Designing a nanobody against 3-hydroxyacyl-ACP dehydratase

The target is 3-hydroxyacyl-ACP dehydratase from a Candidatus Competibacteraceae bacterium: MTEQYCQSCCISSDHPSLAGHFPSNPIVPGVVILDEVMHAVQQAIGLALGSDIPLRISTVKFLAPLRPEQSFVIHFVLHRAKHRIDFQCRCDAHLIAKGVLQLDSL

The starting nanobody, numbered sequentially, is: QVQLQESGGGLVQAGGSLRLSCAASGTTISDFNFGWYRQAPGKERELVAGINTKNNELYADSVKSRFTISRDNAKNTVYLQMNSLKPEDTAVYYCAAREPRLKNSDYWGQGTQVTVSS

This is the structural model for those sequences.
């Protein structure tokens, strides 16, 4: 069974991780984007599967910068039989990041 | 004891709109993640939309931009606004609540039928 989900997201300019990083031209750190992806996917897995299965990062690529206050969409595909999630983060037509998460079998 | 009651289903023509309500009793809804699920005859139940305790909204791609989940803490109610309805949206719709940190904490409503005719 294959299921596709999306969640809109926006990182506030007040986010604590932005302090001290490019103060005149801030860019959202990749780890902040990934934390949002992990949170969104974990919530969806809990609702869709009825359990809190741990996630592991298999791959991630950051393809374009994301600025604070830019809305982006986390789009992900759950492949239940493969215990795998493919995700993409997009701001309009621009691909910001993509990657693969693995469902821990335990 | 937490109880969930769905309402707002019915028969509607394609392109129409319905708003489903999920009224909660026995708790305050702010502590729960909520999901709207649907099940068509002969198919598995599927998650359609979710809203977490931080009000982040999650949607199945099949309903993105057509459906909107929301919560109203003052009315202790979660909503699903369904616009641009299609015959493929025909199903029994269920509301479910889940406490994020407890096992076997799912509470389910009895469901409401949505039928979309062409």
């Amino acid at each position: 069974m294959t299921e596709q989900y999306c969640q809109s997201c926006c990182i506030s300019s007040d986010h604590p991780s932005l302090a001290g990083h490019f103060p005149s031209n801030p860019i959202v750190p990749g780890v902040v984007i990934l934390d949002e992806v992990m949170h969104a996917v974990q919530q969806a897995i809990g609702l869709a599967l009825g359990s809190d299965i741990p996630l592991r990062i298999s791959t991630v690529k950051f393809l374009a910068p994301l600025r604070p206050e830019q809305s982006f969409v986390i789009h992900f595909v759950l492949h239940r039989a493969k215990h795998r999630i493919d995700f993409q983060c997009r701001c309009d037509a621009h691909l910001i990041a993509k990657g693969v998460l693995q469902l821990d079998s335990l | 004891q937490v109880q969930l009651q769905e309402s707002g289903g019915g028969l509607v023509q394609a392109g129409g709109s319905l708003r489903l309500s999920c009224a909660a009793s026995g708790t305050t809804i702010s502590d729960f993640n909520f999901g709207w699920y649907r099940q068509a005859p002969g198919k598995e139940r599927e998650l359609v939309a979710g809203i977490n305790t931080k009000n982040n909204e999650l949607y199945a791609d099949s309903v993105k931009s057509r459906f909107t989940i929301s919560r109203d803490n003052a009315k202790n109610t979660v909503y699903l606004q369904m616009n641009s309805l299609k015959p493929e949206d025909t199903a029994v719709y269920y509301c479910a609540a889940r406490e994020p940190r407890l096992k076997n904490s799912d509470y389910w409503g009895q469901g409401t039928q949505v039928t979309v005719s062409s």

Every structure and outcome here is a computer prediction, with nothing measured in a lab.

Q: Binder Asn33 (CDR1) grazes target Leu47, and Glu57 (CDR2) grazes target Cys6, Gln7 and Ser8. Arg98 (CDR3) meets target Gly46, Gly50 and Ser51 and forms a salt bridge with target Asp52. What is the net effect of N33S/E57N/R98L?

A: A net loss in predicted binding. No reliable pose emerges, and no single swap can be blamed. The starting sequence remains the working design.

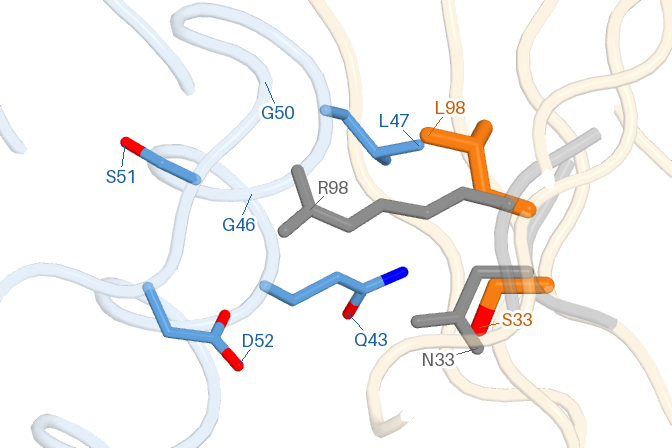
R98L and N33S with target Gln43, Leu47 and Asp52; old side chains are gray, new ones orange and target residues blue. Throughout, dashed lines are the polar contacts of just the one model drawn; the text goes by what most predictions agree on, which may be fewer bonds.

Q: True or false: R98N alone, replacing that salt-bridging arginine, makes the binder hold less tightly.

A: False; predicted binding is roughly equal, and the swap is not kept. The pose shifts, and Asn98 rests against target Leu47. New backbone hydrogen bonds from binder Phe34 and Leu47 to target Gln43 and Tyr5 may offset the lost contacts.

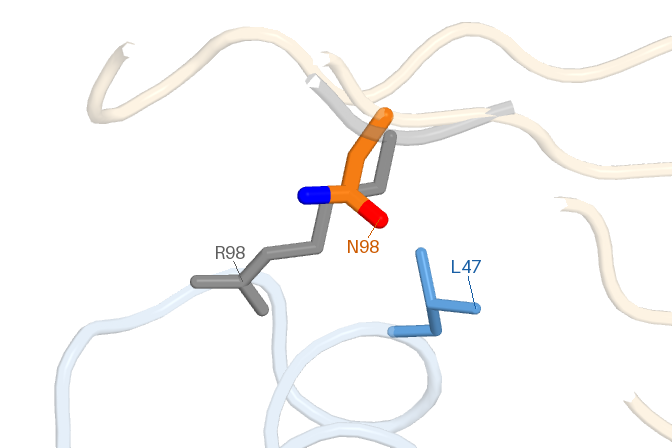
R98N with target Leu47, the old binder superimposed on the new pose.

Q: Binder Asn52 in CDR2 lies against Gln43 on a target helix. Is N52D bad news for binding?

A: No, it is very good news: predicted binding rises sharply, and this variant becomes the working design. Asp52 still lies against Gln43, so the contacts do not explain the gain. Its negative charge may suit nearby target His39.

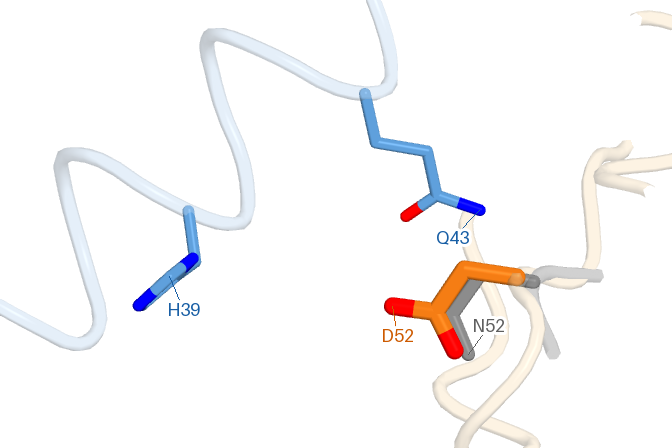
N52D with target His39 and Gln43.

Q: Binder Gly50 in CDR2 lightly touches target Gln43 and Leu47. Does G50S leave binding intact?

A: No, it badly impairs predicted binding. Ser50 hydrogen-bonds to Gln43, but binder Leu47 trades target Leu47 and Ala48 for Ala44, and Arg98 loses its bond to target Gly50. Even a small side chain seems to disturb the fit against the helix.

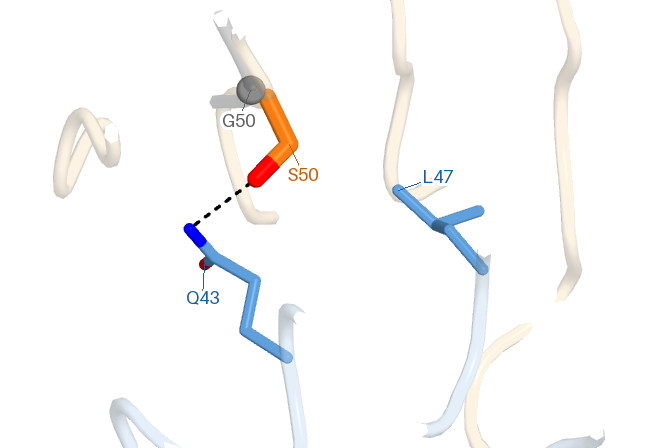
G50S with target Gln43 and Leu47.

Q: In CDR2, binder Leu58 nestles against target Tyr5, Ala44 and Phe76, and Tyr59 pairs backbones with target Cys6. Pro100 in CDR3 brushes target Asp52. What does L58G/Y59D/P100K do to binding?

A: It greatly weakens predicted binding, leaving no credible pose. Stripping the leucine from its hydrophobic patch is a plausible cause, though the three swaps cannot be separated.

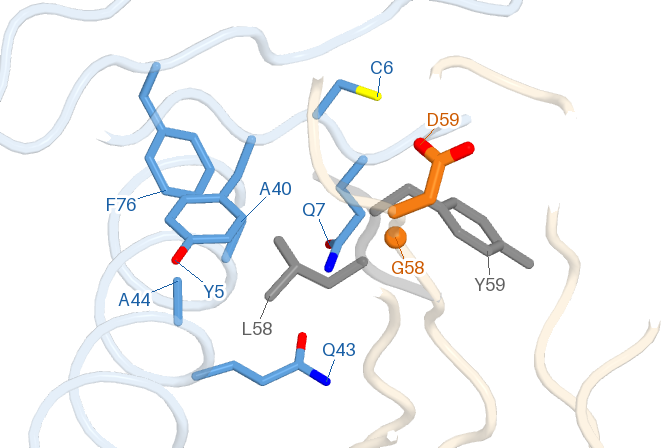
L58G and Y59D, superimposed on the earlier design's pose, with target Tyr5, Cys6, Ala44 and Phe76.

Q: Binder Asp52 rests on target Gln43, Leu58 on that same patch, and Pro100 near target Asp52. What is the net effect of D52T/L58I/P100R?

A: A net loss in predicted binding. Thr52 keeps the Gln43 contact, Arg100 skims Gln43, and Ile58 trades Phe76 for Gln7. Either the lost charge at 52 or the altered packing at 58 could contribute.

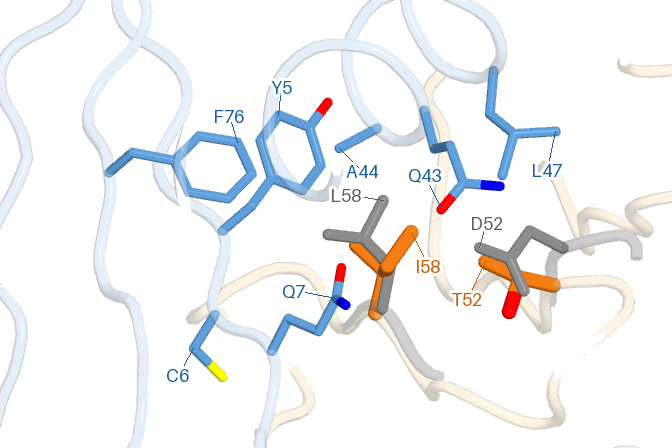
L58I and D52T with target Tyr5, Gln7, Gln43 and Phe76.

Q: True or false: L58I alone, replacing the leucine against target Tyr5, Ala44 and Phe76, loosens binding.

A: True, the variant is predicted to bind less tightly. Ile58 keeps all three partners and adds target Gln7 and Gln43, so touching more residues is no guarantee of improvement. Isoleucine branches closer to the backbone and probably fits less comfortably than leucine.

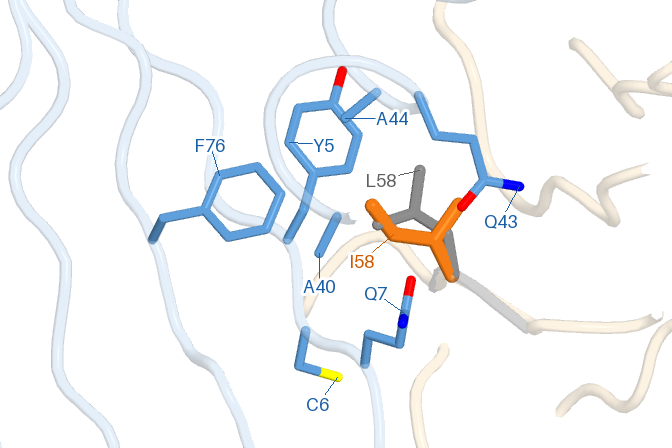
L58I with target Tyr5, Gln7, Gln43, Ala44 and Phe76.

Q: Binder Asn56 in CDR2 grazes target Gln7 and Gln43, Glu57 skirts the target strand from Cys6 to Ser8, and Leu58 covers the hydrophobic patch. Is N56Q/E57Y/L58H bad news?

A: Yes, very bad news for predicted binding, with no dependable pose. A polar histidine may suit the patch poorly, but the other swaps could share the blame.

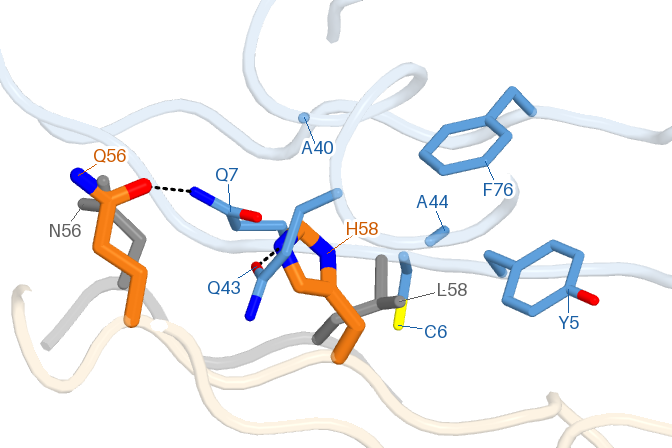
L58H and N56Q with target Tyr5, Gln7, Gln43 and Phe76.

Q: Binder Asp106 in CDR3 just reaches Gly50 in a target loop. Does D106M leave binding intact?

A: Yes, and it improves predicted binding, so it joins N52D in the working design. Met106 makes only slight contact with target Leu47. A nonpolar side chain may suit that neighbor better than a charge, although so faint a contact explains little.

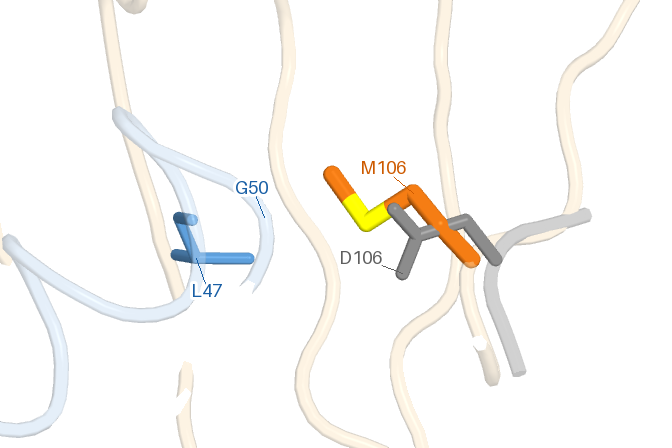
D106M with target Leu47 and Gly50.

Q: Binder Asp52 now hydrogen-bonds to target His39 as well as touching Gln43. What does D52R do to binding?

A: It weakens predicted binding greatly. Arg52 forms a salt bridge with target Glu36 and leans on His39, but the hydrogen bond is gone. Binder Tyr37 also loses its bond to the backbone of target Leu47, and binder Leu47 and Arg98 lose contact with target Ala48 and Gly46. The long, positive side chain apparently reaches its partner at the expense of the surrounding fit.

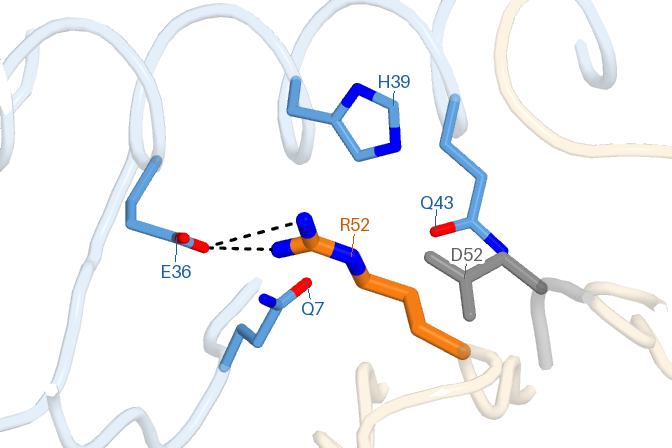
D52R with target Glu36, His39 and Gln43.

Q: Binder Gly35 in CDR1 brushes target Leu47, Leu58 sits on target Tyr5, Ala44 and Phe76, and Arg98 bridges to target Asp52. What is the net effect of G35S/L58F/R98L?

A: A large net loss in predicted binding, with no trustworthy pose. Added bulk at 35 or 58 may crowd the interface, and leucine cannot form the salt bridge, but none of these effects is isolated.

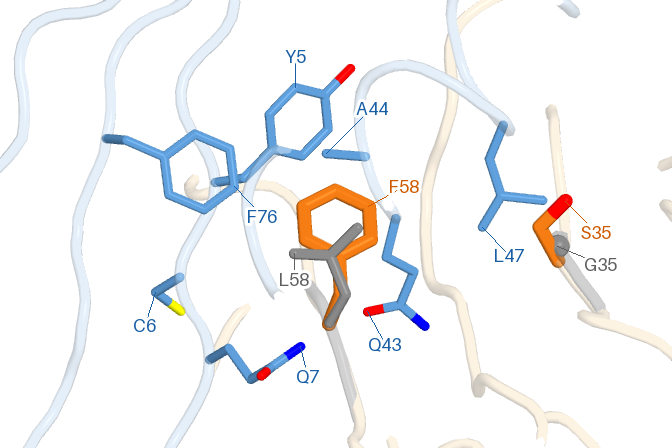
L58F and G35S, superimposed on the earlier design's pose, with target Tyr5, Ala44, Leu47 and Phe76.

Q: Binder Phe34 (CDR1) grazes target Leu47, Asn56 grazes target Gln7, His39 and Gln43, and Leu102 (CDR3) grazes target Asp52. True or false: F34L/N56R/L102I binds less tightly than the working design.

A: False; it is predicted to bind more tightly, and all three swaps are kept. Arg56 lies along His39, and its backbone hydrogen-bonds to Gln43. Leu34 and Ile102 remain marginal, while binder Leu47 loses target Ala48. The new contacts point to Arg56, but no variant tests it alone.

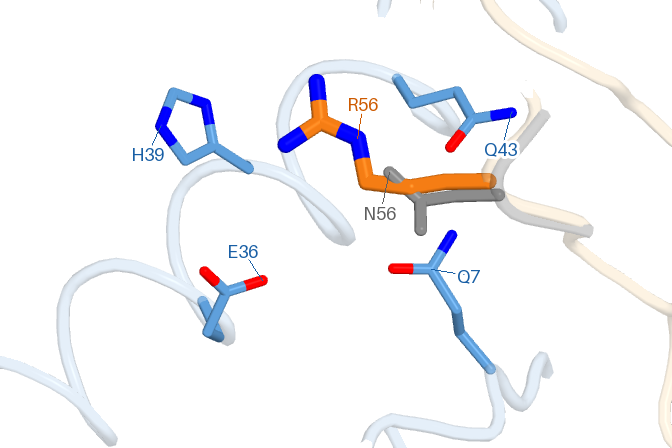
N56R with target Gln7, Glu36, His39 and Gln43.

Q: The backbone of binder Arg101 in CDR3 hydrogen-bonds to target Asp52. Is R101N bad news?

A: No, the prediction is neither good nor bad, and Arg101 stays. Asn101 makes the same bond, probably because a backbone contact depends little on the side chain.

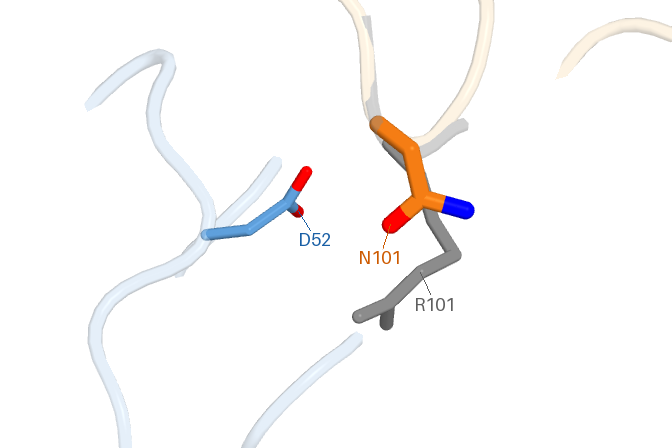
R101N with target Asp52.

Q: Binder Ile102 has only glancing contact with target Asp52. Does I102Y leave binding intact?

A: Yes, predicted binding is essentially untouched, and the swap is not kept. Tyr102 presses against Asp52 and adds a backbone hydrogen bond to it. Such contacts may be worth little if this loop remains exposed to water.

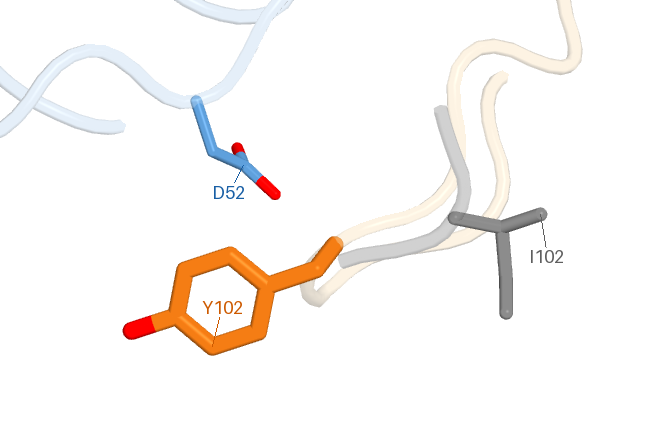
I102Y with target Asp52.

Q: What does I102K, replacing the same isoleucine near target Asp52, do to binding?

A: Nothing notable; predicted binding holds steady, and Ile102 stays. Lys102 only skims Asp52 and forms no salt bridge despite the opposite charge. The position seems tolerant of quite different side chains.

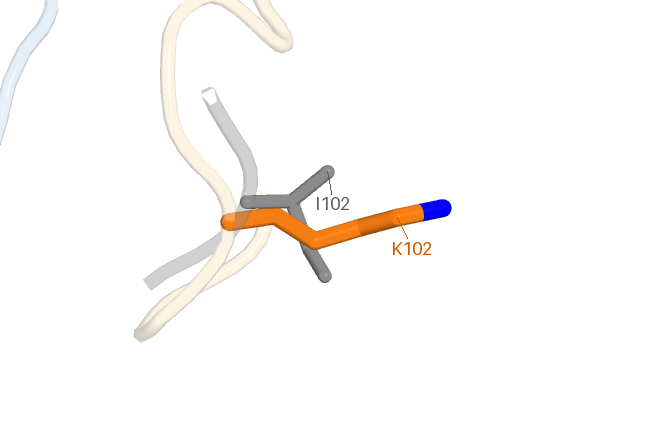
I102K, with no target residue close enough to be drawn.

Q: Binder Gly50 sits just within reach of target Gln43 and Leu47. What is the net effect of G50R?

A: A large net loss in predicted binding, and no convincing pose. Together with the serine result, this suggests there is little room for any side chain here.

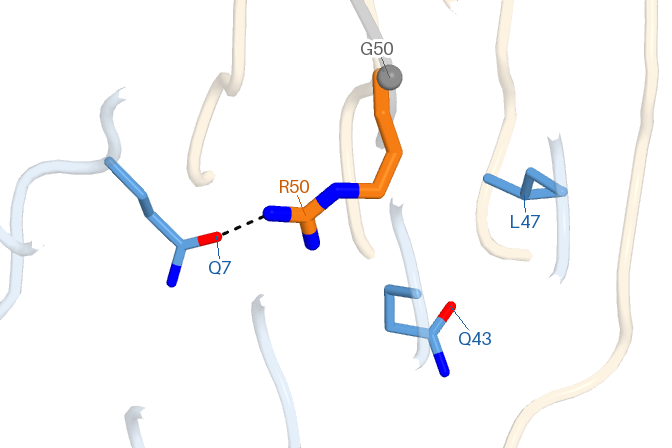
G50R with target Gln7, Gln43 and Leu47.

The best design overall carries F34L/N52D/N56R/L102I/D106M. Its interface is modelled with confidence, and it is predicted to bind far better than the start.

Its sequence is: QVQLQESGGGLVQAGGSLRLSCAASGTTISDFNLGWYRQAPGKERELVAGIDTKNRELYADSVKSRFTISRDNAKNTVYLQMNSLKPEDTAVYYCAAREPRIKNSMYWGQGTQVTVSS

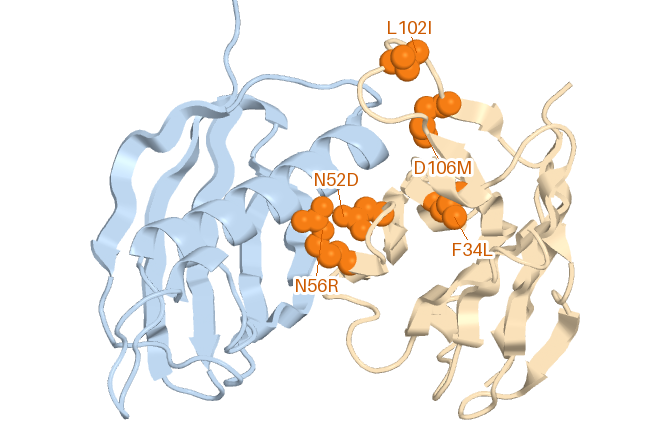
The final complex, with the target pale blue, the binder pale orange and side chains that differ from the start as orange spheres.

Against this target, the predictions favor a binder that pairs with the Gln4 to Gln7 strand and fits closely against the neighboring helix. Binder Glu57, Tyr59 and Asp61 hydrogen-bond to the strand through their backbones, while framework Tyr37 and Leu47 cover target Leu47. Between strand and helix, the patch of target Tyr5, Ala44 and Phe76 favors leucine at binder position 58, where even isoleucine falls short.

Along the helix, the predictions favor aspartate at binder position 52, glycine at 50 and, less certainly, arginine at 56. Methionine is preferred to aspartate at 106. Binder Arg98 bridges to target Asp52, though asparagine does about as well in a shifted pose, and positions 101 and 102 tolerate the changes tried. The swaps to avoid are those that add a side chain at 50, reverse the charge at 52 or replace Leu58.